# Antibody Fv designs against a VapC ribonuclease

An aspartate at the end of a helix, touched by both chains of the starting antibody Fv, marks this site on a bacterial VapC family PIN domain ribonuclease. All structures here, and every gain, loss or tie, were computed rather than measured.

Target: MILLDTHVLVWWAGGDIQKLSEQASRALAAAQDDGRIYVSAISAWEIAALVARGRIGLALEPQAWLDEVGRSKAVEFVPLDNSIAVQSTRLPGDFHKDPADRFIVATSRHIGVPVVTADDKILHYEHVRTIW

Starting Fv: VH: EVQLVESGGGLVQPGGSLRLSCAASGYDFEFPALHWVRQAPGKGLEWVARVNLARGTTSYNQKFKGRFTLSVDNSKNTAYLQMNSLRAEDTAVYYCARGIIMWWGQGTLVTVSS VL: DIQMTQSPSSLSASVGDRVTITCRSSQSLSFFRLLNYVHWYQQKPGKAPKLLIYTNSRLLSGVPSRFSGSGSGTDFTLTISSLQPEDFATYFCSQSESNVYTFGQGTKVEIK

Structure prediction before any mutation:
Amino acid sequence: MILLDTHVLVWWAGGDIQKLSEQASRALAAAQDDGRIYVSAISAWEIAALVARGRIGLALEPQAWLDEVGRSKAVEFVPLDNSIAVQSTRLPGDFHKDPADRFIVATSRHIGVPVVTADDKILHYEHVRTIW
Amino acid sequence: EVQLVESGGGLVQPGGSLRLSCAASGYDFEFPALHWVRQAPGKGLEWVARVNLARGTTSYNQKFKGRFTLSVDNSKNTAYLQMNSLRAEDTAVYYCARGIIMWWGQGTLVTVSS
Amino acid sequence: DIQMTQSPSSLSASVGDRVTITCRSSQSLSFFRLLNYVHWYQQKPGKAPKLLIYTNSRLLSGVPSRFSGSGSGTDFTLTISSLQPEDFATYFCSQSESNVYTFGQGTKVEIK
């Protein structure tokens, strides 16, 4: 069972699988086989915001794109509830202040699964498990 | 290294039963699924069933559901395939496999013959 | 269930030949035509199958680079760019997109 950061979600679902590390590709294949691929609601917001600002392009409107991702047998969207939101402000140690990264890390800690991420700030944070 | 060892194969008469075992060892935290796959002599590969070792959930090829039952003993790190009402066409080498069928055991032969 | 049909069922080739094996699924295997959980295996007589390629085109670590996979939708290929003596074996495709996993019937690659 794994949680994707936003860029990994875009690369994986968008077919840019060569941008994924070998370890990330294996973890995604295993989770697709008989696991769970968690996606935070904050990633849905990030994608919609990036599209609205012209920073990324999708083959579909963001809601439709996310609905297609959700048709994968292994994908499960995780809502941002009050517990996760509050815990994102209370992460132990020093961690980057970016709200989306904090929500993703807090979600990972809350549901007990590693984050698949290429982001050095998340990879070097000692209080979250990561795959890359 | 993941290692998988099947056992429990042998000769059985039609209508009989066998229980196959798959003992797993080594490092495999990334891959919770264990599969059974069979191969009749001179034939291709056929998926039988899988179990998620972490959650205990099972999935079966519908062809075998009702005759074959998959279970686990986590204290022994062992999966079992209970095969009932065996027929001649069930004659095959039975493999256990793990991680999108990435690691395979050596197989155990089941022969159903009178 | 999604059926996987391989062709050819057998072929004869010489060392150094380029070999192409095809696998066709009964249904499209991707929502975005970019996600393809199709896998390729090699099996030698008396041995268990060995994974070569997973997720259509991802080469497993330690597998020689002469092996490659490609395809989308319903049509997938395994290519061996320059056949070596150790490559004479039977090759299988599979899909893990659905909850019922299926294999192609196999392609035997024999020495000419």
């Amino acid at each position: 069972m794994i949680l994707l950061d936003t860029h990994v979600l875009v690369w994986w679902a968008g077919g840019d699988i060569q941008k994924l590390s070998e370890q990330a590709s294996r973890a995604l294949a295993a989770a697709q086989d008989d696991g769970r691929i968690y996606v935070s609601a904050i990633s849905a917001w990030e994608i919609a915001a990036l599209v609205a600002r012209g920073r990324i392009g999708l083959a579909l409107e963001p809601q439709a794109w996310l609905d297609e991702v959700g048709r994968s047998k292994a994908v499960e969207f995780v809502p941002l509830d009050n517990s996760i939101a509050v815990q994102s402000t209370r992460l132990p140690g020093d961690f980057h202040k970016d709200p989306a990264d904090r929500f993703i890390v807090a979600t990972s800690r809350h549901i007990g699964v590693p984050v698949v991420t290429a982001d050095d700030k998340i990879l070097h944070y000692e209080h979250v498990r990561t795959i890359w | 290294e993941v290692q998988l060892v099947e056992s429990g194969g042998g000769l059985v008469q039609p209508g009989g039963s066998l229980r196959l075992s798959c003992a797993a060892s080594g490092y495999d935290f990334e891959f919770p699924a264990l599969h059974w796959v069979r191969q009749a002599p001179g034939k291709g590969l056929e998926w039988v069933a899988r179990v998620n070792l972490a959650r205990g959930t099972t999935s079966y090829n519908q062809k075998f559901k009702g005759r074959f039952t998959l279970s686990v003993d986590n204290s022994k790190n062992t999966a079992y395939l209970q095969m009932n009402s065996l027929r001649a066409e069930d004659t095959a080498v039975y493999y256990c496999a793990r991680g999108i069928i990435m690691w395979w055991g050596q197989g155990t032969l089941v022969t159903v013959s009178s | 269930d999604i059926q996987m049909t391989q062709s050819p069922s057998s072929l004869s080739a010489s060392v150094g030949d380029r070999v192409t094996i095809t696998c066709r699924s009964s249904q499209s295997l991707s929502f975005f035509r970019l996600l393809n959980y199709v896998h390729w295996y090699q099996q030698k007589p008396g041995k268990a199958p060995k994974l070569l390629i997973y997720t259509n085109s991802r080469l497993l670590s330690g597998v020689p680079s002469r092996f490659s996979g490609s395809g989308s939708g319903t049509d997938f290929t395994l290519t061996i760019s320059s056949l070596q003596p150790e490559d004479f074996a039977t090759y299988f495709c599979s899909q893990s997109e659905s909850n019922v996993y299926t294999f192609g019937q196999g392609t035997k690659v024999e020495i000419k």

H: and L: mark the binder's heavy and light chains, and unprefixed residues are the target's. Numbering is sequential along each chain. Each mutant was built on the running best and compared with it.

Mutant 1 was L:Tyr54Met/L:Asn99Asp. The framework tyrosine lay against Ser25, Arg26 and Ala29, while the CDR-L3 asparagine grazed Lys73. The prediction was that this binder may well bind less avidly, and the starting design stayed. No reliable pose emerged, leaving the cause open.

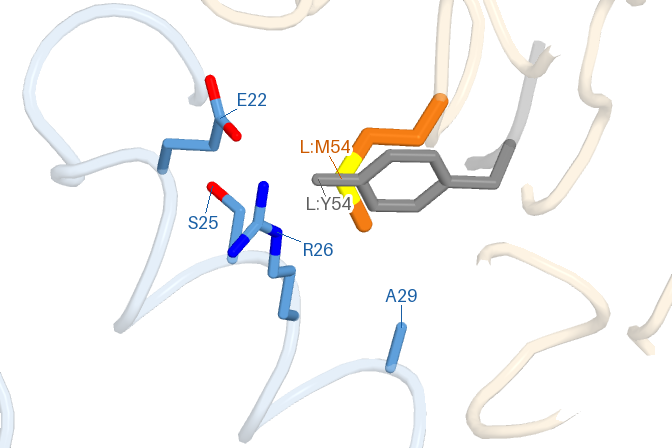
L:Tyr54Met beside Ser25, Arg26 and Ala29, with the old side chain gray, the new one orange and target residues blue. Here and below, any dashes link polar atoms that lie close in one sampled model; the text goes by what most predictions agree on, which may be fewer bonds.

Mutant 2 was L:Phe32Leu/L:Tyr37Asn/L:Ser98Asn/L:Asn99Phe. In CDR-L1, L:Phe32 touched Glu68 and Val69, and L:Tyr37 hydrogen-bonded to Trp12 and touched Ala29 and Gln32. L:Ser98 made a backbone hydrogen bond with Lys73, which L:Asn99 grazed. According to the prediction, the replacements made the binder better at holding the target, and it became the running best. L:Leu32 met Ala13 and Val69, L:Asn37 hydrogen-bonded to Gln32, and L:Asn98 bonded to the Lys73 backbone. L:Phe99 spread across Gln32, Asp33, Lys73 and Ala74. That added packing plausibly helped, though no replacement was tested alone.

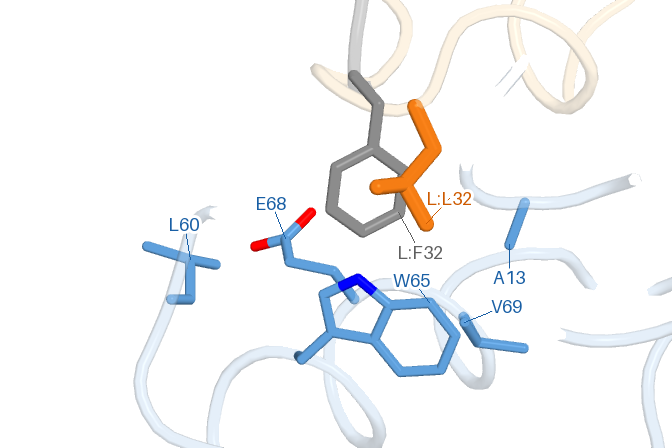
L:Phe32Leu beside Ala13, Trp65, Glu68 and Val69.

Mutant 3 was H:Ala33Lys/L:Leu34Tyr. The CDR-H1 alanine sat against Asp34, and the CDR-L1 leucine had no lasting contact. Given these, the binder was predicted to bind far worse, and they were dropped. The complex could not be modelled confidently. Lysine might complement Asp34 in charge, but may have lacked room there.

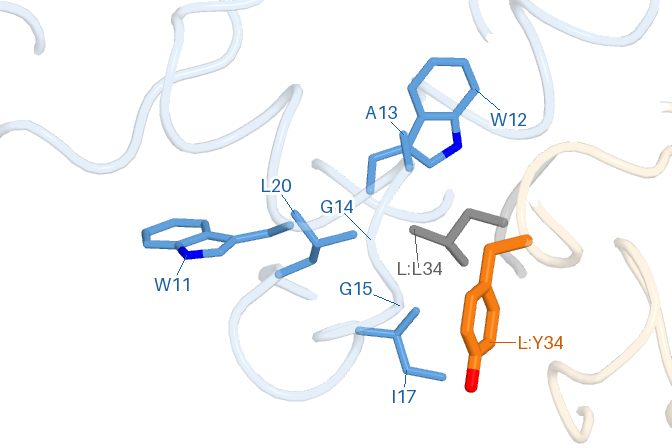
L:Leu34Tyr near Trp12, Gly14, Gly15 and Ile17.

Mutant 4 was H:Ile100Val/L:Tyr54Phe. The CDR-H3 isoleucine rested on Ala29 and Asp33, and the tyrosine on Ala29. The predicted hold loosened greatly, so neither was kept. With no dependable pose, contacts could not explain why losing just a methyl group and a hydroxyl cost so much.

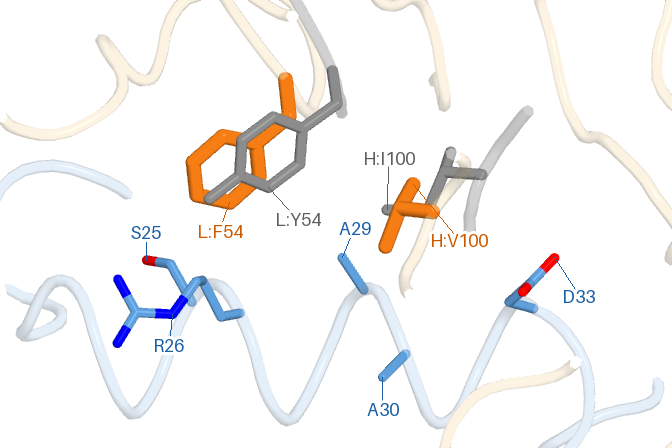
L:Tyr54Phe and H:Ile100Val beside Arg26, Ala29 and Asp33.

Mutant 5 was H:Arg50Tyr/H:Arg55Ser/L:Asn37Leu/L:Phe99Asp. Both CDR-H2 arginines formed salt bridges with Asp34, L:Asn37 bonded to Gln32, and L:Phe99 covered Gln32, Asp33, Lys73 and Ala74. Predicted recognition was far poorer, and the mutant was discarded. Its placement was uncertain, but removing positive charges and adding a carboxylate near two aspartates probably worked against it.

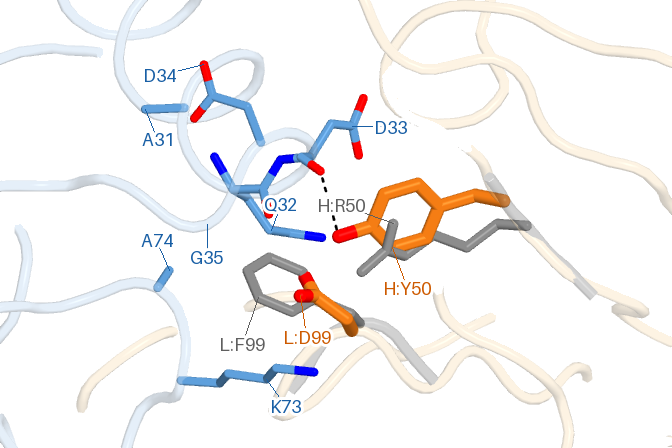
L:Phe99Asp and H:Arg50Tyr around Gln32, Asp33, Asp34 and Lys73.

Mutant 6 was H:Ile100Leu/L:Phe31Ile/L:Tyr54Gly/L:Phe99Tyr. H:Ile100 touched Ala29 and Asp33, L:Phe31 touched Trp65 and Glu68, L:Tyr54 touched Ala29, and L:Phe99 covered the patch from Gln32 to Lys73. As modelled, this binder may well bind about as before, and the running best stood. H:Leu100 added Gln32 and a backbone hydrogen bond with Asp33, L:Ile31 shifted to Leu60, and L:Gly54 lost contact. L:Tyr99 bonded to the Gln32 backbone and still touched Lys73. Gains and losses may have cancelled, but the ring at L:54 appeared dispensable in this combination.

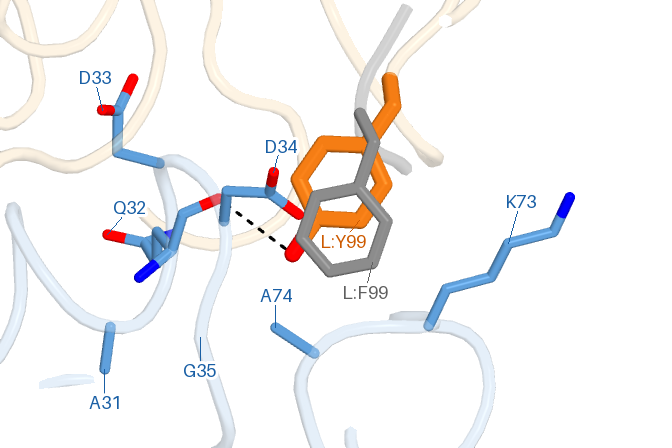
L:Phe99Tyr beside Gln32, Asp33, Lys73 and Ala74.

Mutant 7 was L:Leu60Glu/L:Ser96Asn, in CDR-L2 and CDR-L3. Neither old residue held a steady contact in the running best. The prediction made this binder far better at holding the target, and it became the new running best. L:Glu60 formed a salt bridge with Arg26, L:Asn96 hydrogen-bonded to the Gln32 backbone, and H:Met102 now rested on Arg26. Giving two idle positions complementary polar partners probably accounted for the gain.

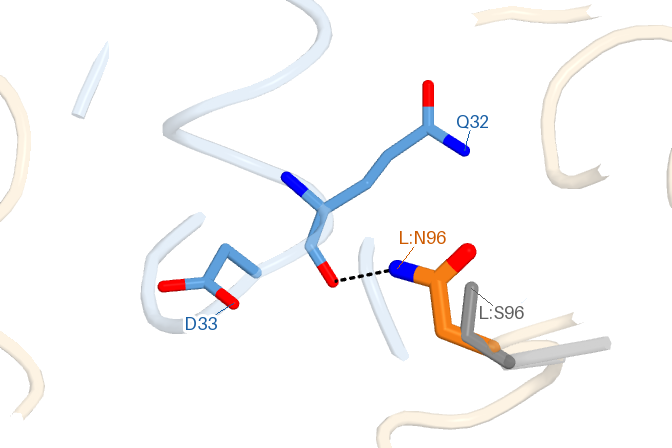
L:Ser96Asn beside Gln32 and Asp33.

Mutant 8 was H:Glu30Asn/L:Leu35Trp/L:Glu60His/L:Ser61Asn. Both glutamates paired with Arg26, L:Leu35 touched Gly15, and L:Ser61 had no regular partner. So changed, the binder was predicted to bind worse, and was set aside. L:Trp35 still met Gly15, while L:Asn61 only brushed Glu22. Both glutamate salt bridges vanished, and a new one from H:Asp28 to Arg26 apparently did not compensate.

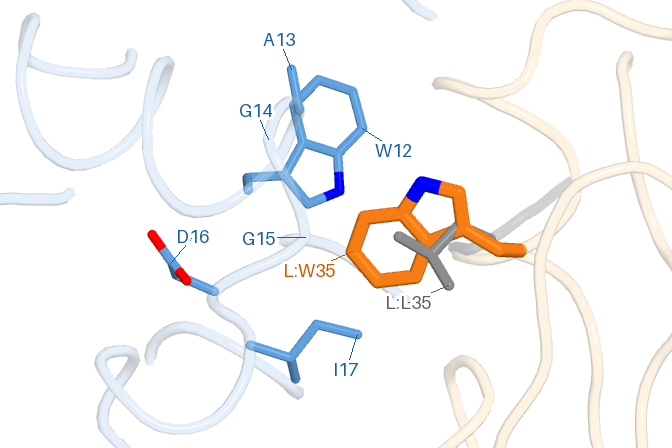
L:Leu35Trp beside Trp12, Gly15 and Ile17.

Mutant 9 was L:Asn37His/L:Phe99Trp. The asparagine bonded to Gln32, and the phenylalanine covered Gln32, Asp33, Asp34, Lys73 and Ala74. The computed hold loosened sharply, and both replacements were dropped. L:His37 kept the Gln32 bond. L:Trp99 bonded to the Gln32 backbone and touched Lys73 and Ala74, but left both aspartates, while L:Asn96 lost its bond. The larger rings may have crowded Gln32.

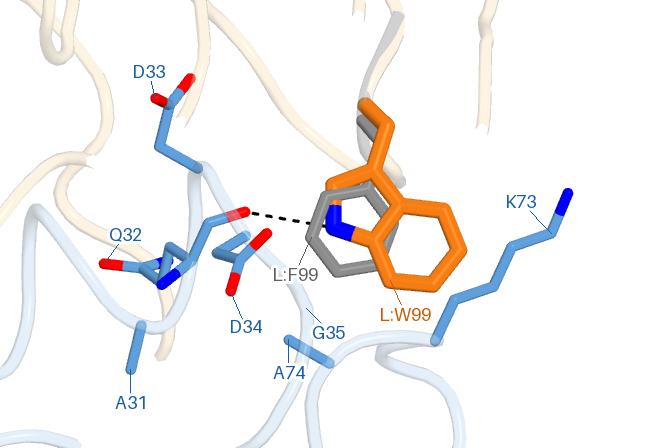
L:Phe99Trp beside Gln32, Asp33, Asp34 and Lys73.

Mutant 10 was H:Phe31Leu/L:Asn98Asp. The CDR-H1 phenylalanine lay on Ala30, and the asparagine touched Lys73 and bonded to its backbone. Modelled recognition was poorer, so the running best remained. L:Asp98 kept the same contacts without gaining a salt bridge, whereas H:Leu31 no longer reached Ala30. Lost packing may have been the cause.

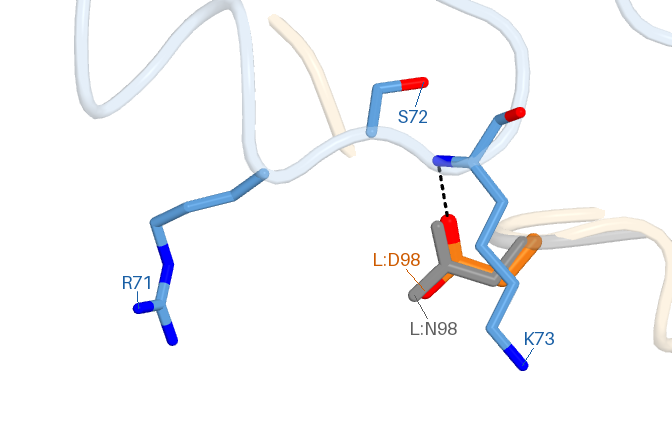
L:Asn98Asp beside Arg71, Ser72 and Lys73.

Mutant 11 was H:Ala33Gly/H:Ile100Gly/L:Tyr54Trp/L:Tyr101Trp. H:Ala33 touched Asp34, H:Ile100 touched Ala29 and Asp33, L:Tyr54 lay on Ser25 and Arg26, and L:Tyr101 hydrogen-bonded to Asp33. By the prediction, this binder may well bind far less avidly, and it was not kept. The glycines scarcely reached the aspartates, and L:Trp101 touched Asp33 without the bond. L:Trp54 added Glu22, which probably could not offset the weakened grip on the aspartates.

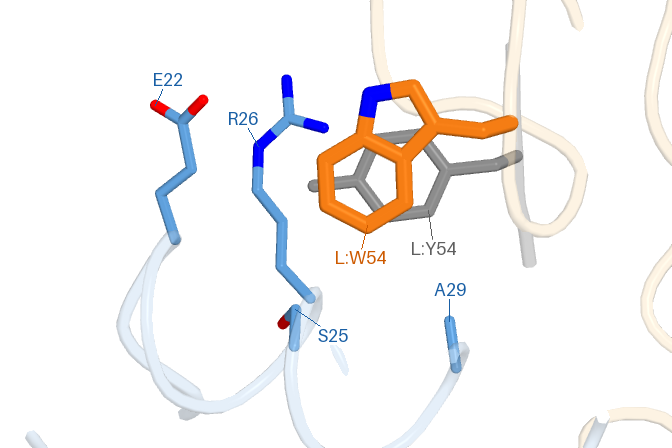
L:Tyr54Trp beside Glu22, Ser25 and Arg26.

Mutant 12 was H:Asp28Lys/H:Phe31Ile/L:Asn37Asp/L:Arg58Pro. H:Asp28 grazed Arg26, H:Phe31 lay on Ala30, and L:Asn37 bonded to Gln32. In CDR-L2, L:Arg58 touched Glu22 and bonded to Ser25 and the Leu20 backbone. The binder was predicted to be far worse at holding the target, and was discarded. H:Lys28 lost contact, and the other three only brushed Ala30, Gln32 and Ile17, respectively. Proline lacks arginine's reach and hydrogen-bond donors, which likely contributed.

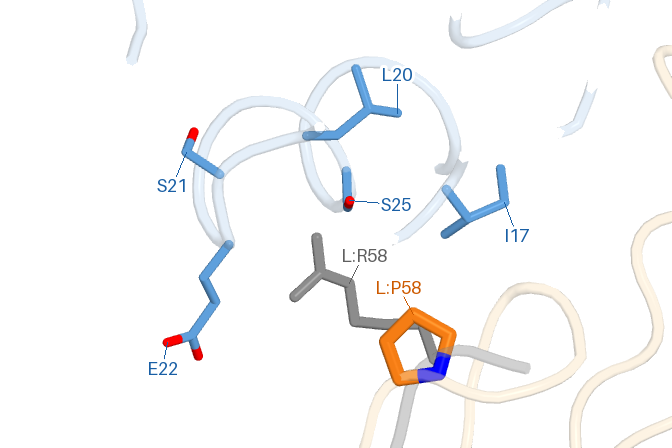
L:Arg58Pro near Ile17, Leu20, Glu22 and Ser25.

Mutant 13 was L:Leu32Phe/L:Arg33Pro. The leucine touched Ala13, Glu68 and Val69, and the arginine lay against Arg71 despite their like charges. With these replacements, the binder was predicted to bind worse, and neither was retained. L:Phe32 added Trp65, but L:Pro33 lost Arg71, and L:Asn96 and L:Asn98 lost their bonds to the target backbone. A reshaped CDR-L1 may have displaced CDR-L3.

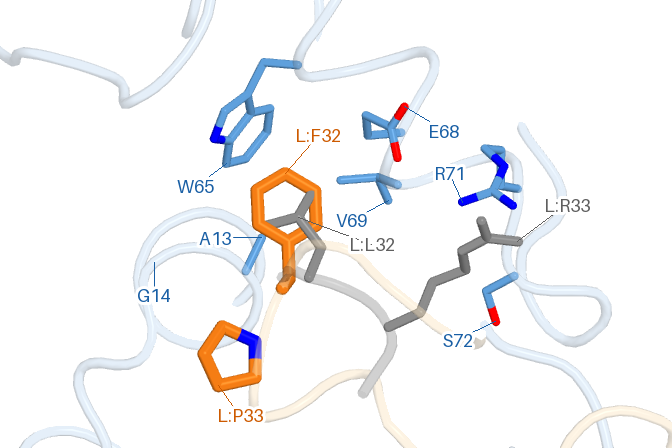
L:Leu32Phe and L:Arg33Pro near Ala13, Trp65, Val69 and Arg71.

Mutant 14 was H:Met102Trp/L:Asn37His/L:Thr55Val/L:Asn98Ile. H:Met102 rested on Arg26, L:Thr55 grazed Ile17 and Ala29, and the asparagines bonded to Gln32 and the Lys73 backbone, respectively. The predicted hold loosened greatly, leaving the running best unchanged. No trustworthy pose showed why, although isoleucine's side chain cannot hydrogen-bond as L:Asn98 did.

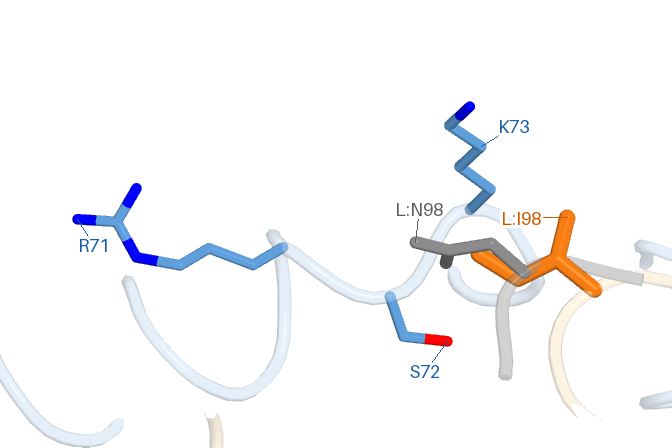
L:Asn98Ile beside Arg71, Ser72 and Lys73.

The overall best was mutant 7, carrying L:Phe32Leu/L:Tyr37Asn/L:Leu60Glu/L:Ser96Asn/L:Ser98Asn/L:Asn99Phe. It was predicted to bind far better than the start, with a moderately confident interface.

Final Fv: VH: EVQLVESGGGLVQPGGSLRLSCAASGYDFEFPALHWVRQAPGKGLEWVARVNLARGTTSYNQKFKGRFTLSVDNSKNTAYLQMNSLRAEDTAVYYCARGIIMWWGQGTLVTVSS VL: DIQMTQSPSSLSASVGDRVTITCRSSQSLSFLRLLNNVHWYQQKPGKAPKLLIYTNSRLESGVPSRFSGSGSGTDFTLTISSLQPEDFATYFCSQNENFVYTFGQGTKVEIK

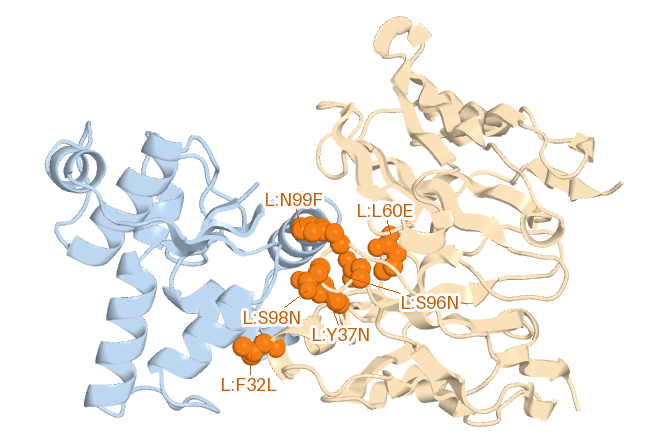
The final complex, with the target pale blue, the binder pale orange and side chains differing from the start as orange spheres.

The predictions favored a binder that surrounded Gln32, Asp33 and Asp34. Asp33 took hydrogen bonds from H:His35 and L:Tyr101, and Asp34 took a salt bridge from H:Arg50 and a hydrogen bond from H:Asn52. Compact amides at L:37, L:96 and L:98 suited Gln32 and the Lys73 backbone. Arg26 favored acids at H:30 and L:60, while L:Arg58 reached Leu20 and Ser25. Packing came from phenylalanine at L:99 and H:31, isoleucine or leucine at H:100, leucine at L:32 and alanine at H:33.

Since replacements always came in groups, the cautions remain inferences. The predictions argued against removing the charges facing Arg26 and Asp34, aspartate or tryptophan at L:99, replacing L:Asn37, shrinking H:100 or H:31, and proline at L:33 or L:58.